# A nanobody against a Paragonimus COX assembly protein

A tryptophan on a helix, with a leucine, a valine and several aromatic rings for neighbours, was the landmark of this site. It belonged to our target, the COX assembly mitochondrial protein from Paragonimus, and the binder facing it was a nanobody.

The target sequence: MSEEGYVPYASYKGGPVNYGNPDDTYISDGERGSLLSKFIQEKLMTDLCRTEWKTWHKCLNQNKDKWFFVHRCRGDFKQINECQNKYIMNPEQMRKFEEEYLKIRSEFRRTGIGRPVLSRETVRAFMAD

The starting nanobody: QVQLQESGGGLVQAGGSLRLSCAASGNIRNILFMGWYRQAPGKEREFVAGIIRFDYILYADSVKGRFTISRDNAKNTVYLQMNSLKPEDTAVYYCAVVLIEDYLEEEDAPYWGQGTQVTVSS

In silico complex, binder last:
């Protein structure tokens, strides 16, 4: 839910207005299921479980000429799931994800300058490497 | 249960184009893979193109540069734009879907469509 007409921050560099209070720490259920989830998945894929994701993608590329290659790489995908669960199932780690996310959201609400999370460009760059 | 409805096959002359569609419906949470396989008479079913989670796209070497796979996120539909078609592309084209939960549970079979015939004449 947007907060149209919110002030106390002046816009600059063409940043958006009415994106909400930069100092707010509340994350709605909708936001948790969308932007926060994408932020966490990006951190897991490109940083915290990077090796496991790279291993699975390498397996897919190496086996793409074989009959139904996706299933040949199931073991590597299970390693991704195990790695990600170490973070997602840890409440302290989840708090850290939320804190980092909120810093990014605050900067975006103050300036209109932000970055997309889990973009096609980011995924393609990661897979090409 | 997932239902796949394929369309867009047909007869076309060499050098021509076709666009295949596959619409997925039913319990389609958390798609891992959605893509196309083909089977020519007397041959094994082979991979053509696929989209894996987070829009990672793969093509078989034999179709790279000629075929383009895309997805409509809102409709759970995958498309295969086939350009510069050759007689060697003649096959039944099958849509395939794999869900993450099935993949993690070691389910052996993807969901398959019934297939659509593509015939490329010289």
């Amino acid at each position: 839910m947007s907060e149209e007409g919110y002030v106390p921050y002046a816009s600059y560099k063409g940043g958006p207005v009415n994106y909400g209070n930069p100092d707010d720490t509340y994350i709605s259920d909708g936001e948790r299921g969308s932007l926060l989830s994408k932020f966490i998945q990006e951190k897991l894929m490109t940083d915290l479980c990077r090796t496991e994701w790279k291993t699975w993608h390498k397996c897919l590329n190496q086996n793409k000429d074989k009959w139904f290659f996706v299933h040949r790489c199931r073991g590597d995908f299970k390693q991704i799931n195990e790695c990600q669960n170490k973070y997602i199932m840890n409440p302290e780690q989840m708090r850290k994800f939320e804190e980092e996310y909120l810093k990014i959201r605050s900067e975006f609400r103050r300036t209109g300058i932000g970055r997309p999370v889990l973009s096609r460009e980011t995924v393609r760059a990661f897979m090409a490497d | 249960q997932v239902q796949l409805q394929e369309s867009g096959g047909g007869l076309v002359q060499a050098g021509g184009s076709l666009r295949l569609s596959c619409a997925a419906s039913g319990n389609i949470r958390n798609i891992l893979f959605m893509g196309w396989y083909r089977q020519a008479p007397g041959k094994e079913r082979e991979f053509v193109a696929g989209i894996i989670r987070f829009d990672y796209i793969l093509y078989a070497d034999s179709v790279k540069g000629r075929f383009t796979i895309s997805r409509d996120n809102a409709k759970n539909t995958v498309y295969l734009q086939m350009n510069s078609l050759k007689p060697e592309d003649t096959a039944v084209y099958y849509c395939a879907v794999v869900l993450i939960e099935d993949y993690l549970e070691e389910e052996d079979a993807p969901y398959w469509g019934q297939g659509t015939q593509v015939t490329v004449s010289s």

Every gain, loss and tie described here was a computational estimate, as was every structure, and nothing was measured. Residues were numbered sequentially along each chain, without an antibody numbering scheme.

That tryptophan was the target's W56. In the starting model, the binder's L32 from CDR1 and I52 from CDR2 both rested against it. CDR3 laid Y103 along the target helix running from V70 through F77, while the nanobody's framework met a target loop at W67 and F68. Each mutant was made from the current lead, meaning the best design up to that point.

## CDR1 and the target's W56 and F77

The predicted interface for L32S + Y56N + P110L was far worse than that of the starting design. Beforehand, L32 had touched the target's W56 and F77, and P110 had touched its F68. The binder's Y56 had leaned on the target's H57 and M127 and hydrogen-bonded to its N61. The mutant could not be placed reliably on the target, so there were no new contacts to inspect and no way to divide the blame among the three mutations.

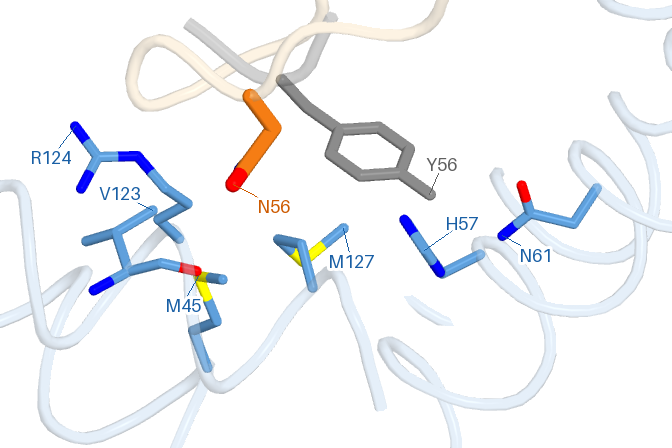
The binder's Y56N is shown with the old side chain in gray, the new one in orange and target residues, including H57, N61 and M127, in blue. In every panel, a dashed line is a polar contact in that particular model; the text counts only contacts that most of the models share.

Introduced into the starting binder, L32D alone was a large setback for predicted binding. Again, no trustworthy pose emerged. Leucine had offered a greasy surface to the target's W56 and F77, and a short, charged aspartate would presumably have paid dearly for shedding water beside those rings. The starting design remained the current lead.

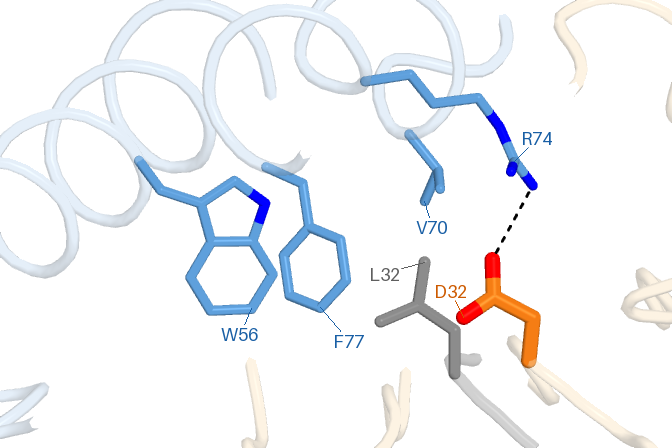
L32D is shown with the target's W56, V70, R74 and F77.

## CDR2 and the charged rim

When F54G was introduced into the current lead, computed binding improved. The phenylalanine had reached the target's Q41, M45, W53, L118 and V123, whereas glycine only grazed M45, W53 and H57. Its neighbours adjusted: the binder's R53 gained the target's W53, L58 gained the target's N61, and Y56 moved its hydrogen bond from that asparagine to the backbone of the target's H57.

Why would giving up so much contact help? Perhaps the ring had propped the loop away from the helix, or perhaps glycine allowed a better backbone shape. F54G was carried forward.

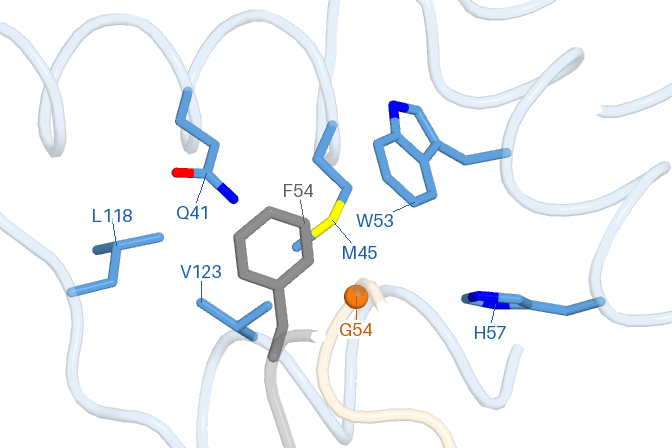
F54G is shown with the target's Q41, M45, W53, H57, L118 and V123.

The modelled interface for I57F was likely worse than that of the current lead. Isoleucine had only brushed the target's R124, and the larger ring did no more. Farther away, the target's H71 picked up the binder's V98 and Y103 and lost its D108. These contacts did not explain the decline, and the mutation was dropped.

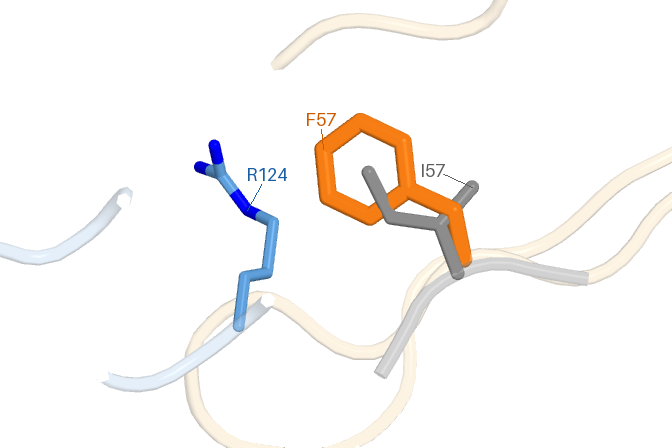
I57F is shown beside the target's R124.

Introduced into CDR3, E106D was a neutral change for predicted binding. Glutamate had lain against the target's R74 and formed a salt bridge with its K78. The shorter aspartate kept the R74 contact and made its salt bridge there instead. With two positive partners nearby, either length of acid apparently served. The current lead kept E106.

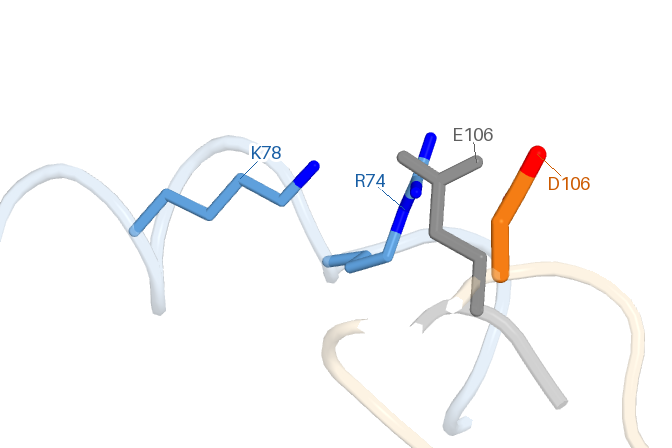
E106D is shown with the target's R74 and K78.

## CDR2 along the tryptophan helix

With I52F in the current lead, binding was predicted to improve. Isoleucine had touched the target's W56 and L60, and phenylalanine held both while extending to F69 and V70. Elsewhere, the binder's F33 gave up its packing against V70, and its D55 gained a salt bridge to the target's R124. The ring probably filled a hydrophobic hollow that isoleucine had only partly occupied. I52F joined F54G in the current lead.

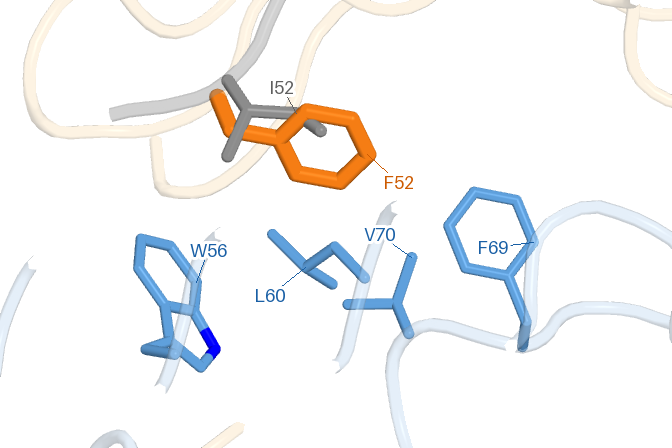
I52F is shown with the target's W56, L60, F69 and V70.

The computed interface for Y56L was about equal to that of the current lead. Leucine preserved tyrosine's packing against the target's H57 and L60, though not its hydrogen bond to the H57 backbone. The binder also lost F52's contact with the target's W56 and D55's salt bridge to its R124. This suggested that the hydrogen bond was dispensable as long as the packing survived. With nothing gained, Y56 stayed.

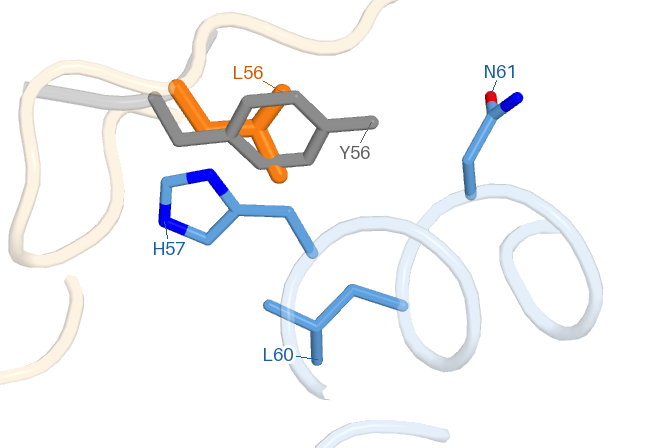
Y56L is shown with the target's H57, L60 and N61.

Introduced together, R53V + I57L + E107S were an improvement for predicted binding. The binder's R53 had lain against the target's W53 and W56, with a backbone hydrogen bond to its H57. Valine lost that bond but kept both tryptophans and added the target's F77. At binder position 57, leucine settled against the target's R124, which isoleucine had merely skimmed. E107 had by then only faint contact with the target's H71 and R74, and serine made no lasting contact. The binder's L58 also gained the target's K64.

A compact hydrophobic residue among three aromatic rings made chemical sense, but no mutant isolated its contribution. All three mutations were carried forward.

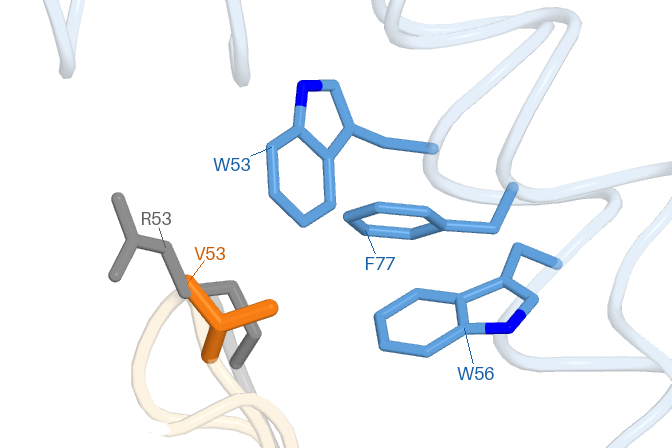
R53V is shown with the target's W53, W56 and F77.

When V53P was introduced into this new lead, modelled binding weakened. Proline still met the target's W53 and W56, and even regained the backbone hydrogen bond to its H57, but no longer reached F77. The binder's Y56 also let go of the target's L60, and L57 came away from the target's R124. Proline's constrained backbone may have reshaped the loop at its neighbours' expense, and valine stayed.

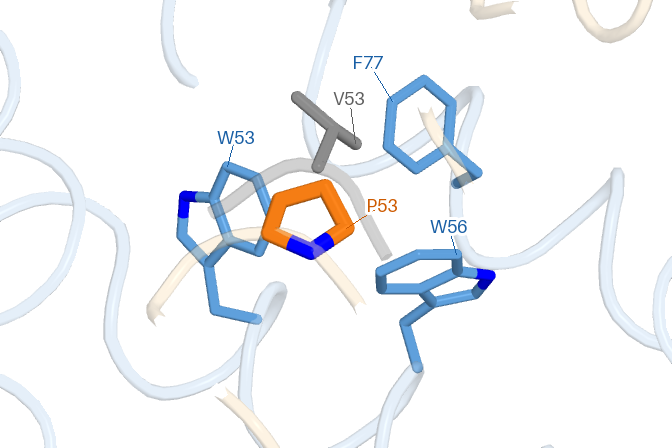
V53P is shown among the target's W53, W56 and F77.

## The hydrophobic face from W53 to F69

The predicted interface for V53G + L58F + P110R was far worse than that of the current lead. Glycine surrendered valine's hold on the target's W53, W56 and F77. The binder's L58 had spanned the target's L60, N61, K64 and F69, and phenylalanine traded the last two for H57. Arginine at binder position 110 kept proline's partner, F68, and added the target's W67 and H71.

New hydrogen bonds appeared elsewhere, but the binder's Y56 lost its own, along with its contact to the target's L60. Lost hydrophobic packing was a plausible cause, although the three mutations could not be separated. None was kept.

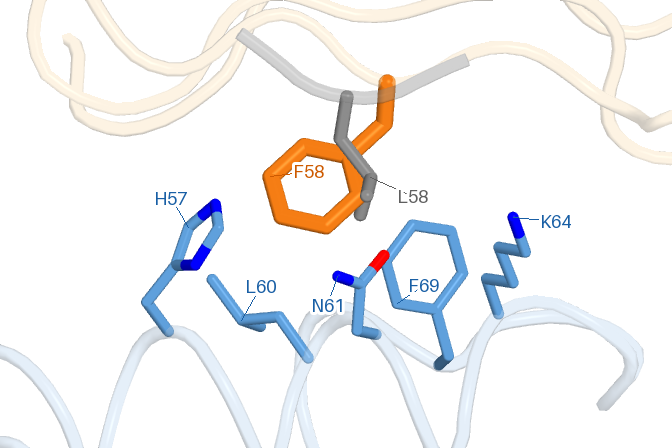
L58F is shown with the target's H57, L60, N61, K64 and F69.

Introduced into the same lead, L32F + G54F + L57S was a severe setback for computed binding. At binder position 32, phenylalanine retained the target's W56 and F77 and added V70. The ring restored at position 54 pressed on the target's Q41 and W53, while serine at 57 lost the target's R124. The salt bridge from the binder's D55 to that arginine went too.

Notice that the binder's Y56 switched its hydrogen bond back to the target's N61, undoing the shift seen with F54G. That fitted the idea that bulk at position 54 displaced the loop, though either of the other mutations could have contributed. The mutant was discarded.

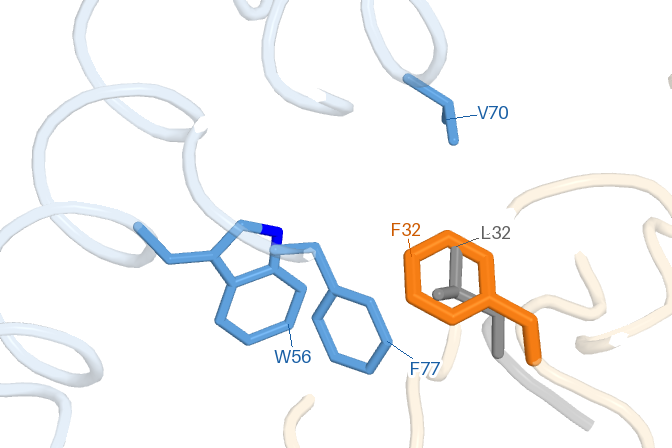
L32F is shown with the target's W56, V70 and F77.

When L58T went into the current lead, binding was predicted to weaken. Leucine had fitted against the target's L60, N61, K64 and F69, but threonine hardly reached the last three and missed L60. The binder's V53 also lost the target's W53. Threonine was probably too short and too polar to cover this patch, and L58 remained.

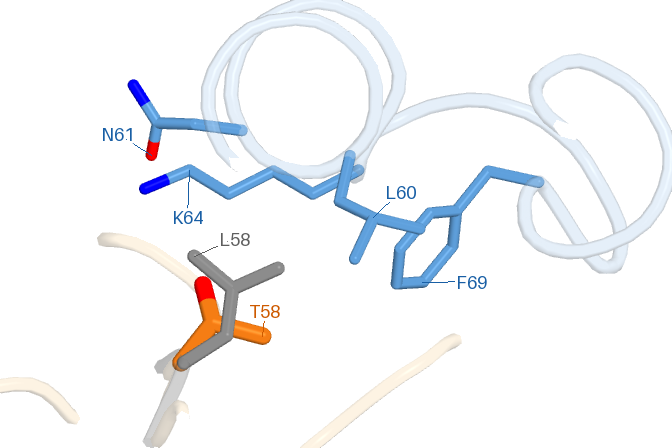
L58T is shown with the target's L60, N61, K64 and F69.

## Around the target's K64, V70 and F77

The modelled interface for Y59D was likely on a par with that of the current lead. Both tyrosine and aspartate hydrogen-bonded to the target's K64 through the binder's backbone, which may be why so drastic a change of side chain mattered so little. Y59 was retained.

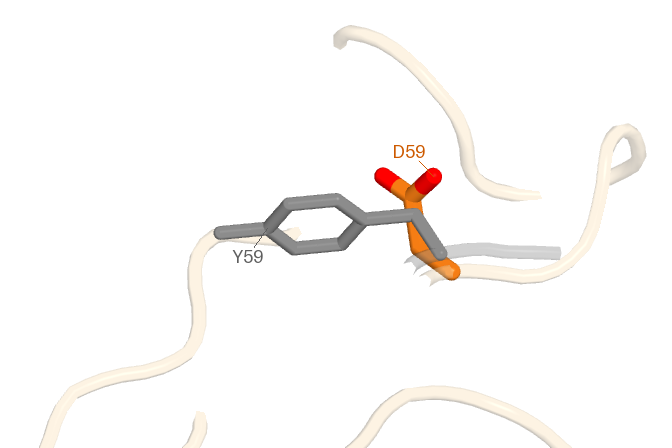
Y59D is shown with no target residue near enough to be drawn.

Introduced into CDR3, I100L made no real difference to predicted binding. Isoleucine and leucine each rested on the target's F77, which seemed indifferent to where the hydrophobic side chain branched. The current lead kept I100.

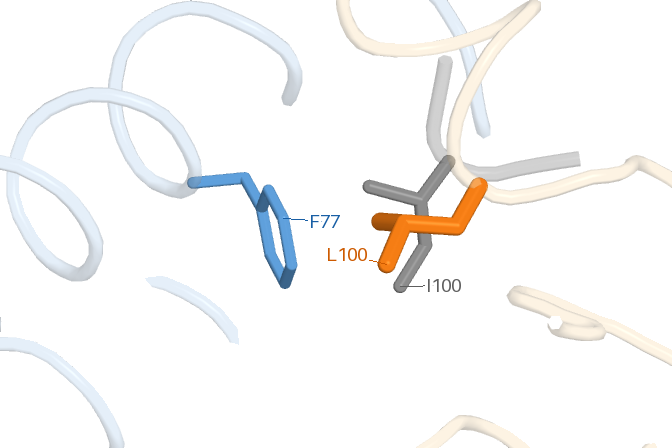
I100L is shown beside the target's F77.

When F33E was introduced into CDR1, computed binding was left essentially unchanged. Since the arrival of F52, the binder's F33 had only grazed the target's V70, and glutamate did likewise. The binder's Y37 and V98 lost contact with the target's F68 at no evident cost. Recall how badly an acid had fared next door at position 32: here the side chain was presumably peripheral enough to tolerate a charge. F33 stayed.

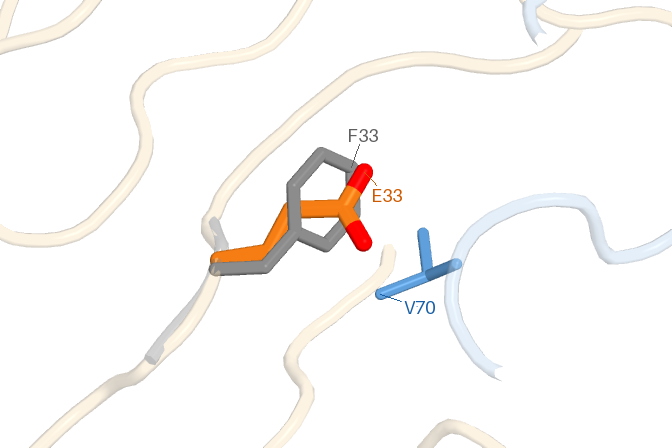
F33E is shown beside the target's V70.

The predicted interface for S107T roughly matched that of the current lead. Neither serine nor threonine touched the target consistently, so the extra methyl group probably had little to act on. The binder's L104 gained contact with the target's K78 without apparent benefit, and S107 was kept.

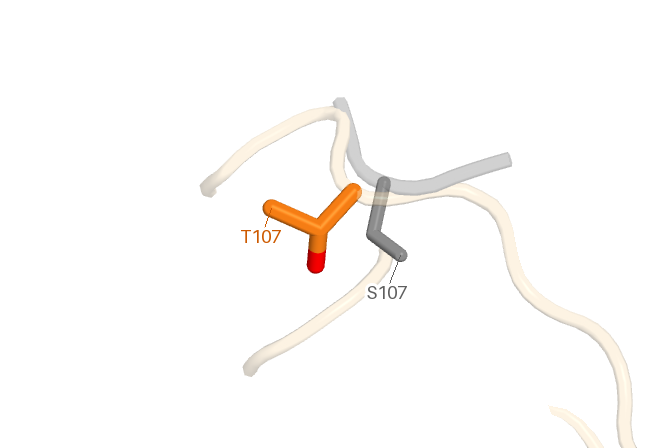
S107T is shown with no target residue within drawing distance.

## The whole interface

The best design was the one that emerged from R53V + I57L + E107S, and in full it carried I52F + R53V + F54G + I57L + E107S. Its predicted binding was far better than that of the starting nanobody, and its interface was modelled with confidence.

Its sequence: QVQLQESGGGLVQAGGSLRLSCAASGNIRNILFMGWYRQAPGKEREFVAGIFVGDYLLYADSVKGRFTISRDNAKNTVYLQMNSLKPEDTAVYYCAVVLIEDYLEESDAPYWGQGTQVTVSS

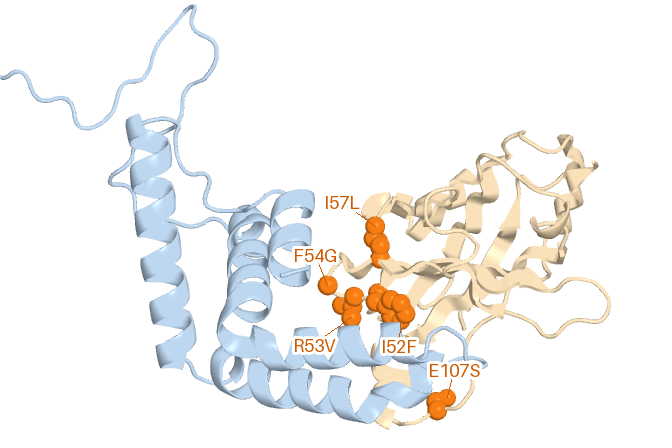
The final complex is shown with the target in pale blue, the binder in pale orange and the side chains that differ from the start as orange spheres.

So what did this target want from a binder? The predictions favored well-fitted hydrophobic side chains around its W56 and the neighbouring rings: leucine at binder position 32, phenylalanine at 52 and leucine at 58. Valine at 53 and leucine at 57 belonged to a favored combination, glycine beat phenylalanine at 54, and either tyrosine or leucine served at 56.

Around that core, the binder's acids D55, D61 and E106 paired with the target's arginines and lysines. Y103 followed the target helix beside V70 and F77, while the framework's Y37, R45, F47 and W112 covered the target's W67, F68 and F69. Of these binder residues only E106 was varied, so the case for the others rested on modelled contacts alone. Binder positions 33, 59, 100 and 107 tolerated the single substitutions tried.

The predictions argued against an acid at binder position 32, proline at 53, phenylalanine at 54 or 57, and a short polar residue at 58. They favored added bulk where a hydrophobic hollow seemed ready to receive it, as at 52, and the smallest possible residue at 54, where it appeared to let CDR2 settle against the helix.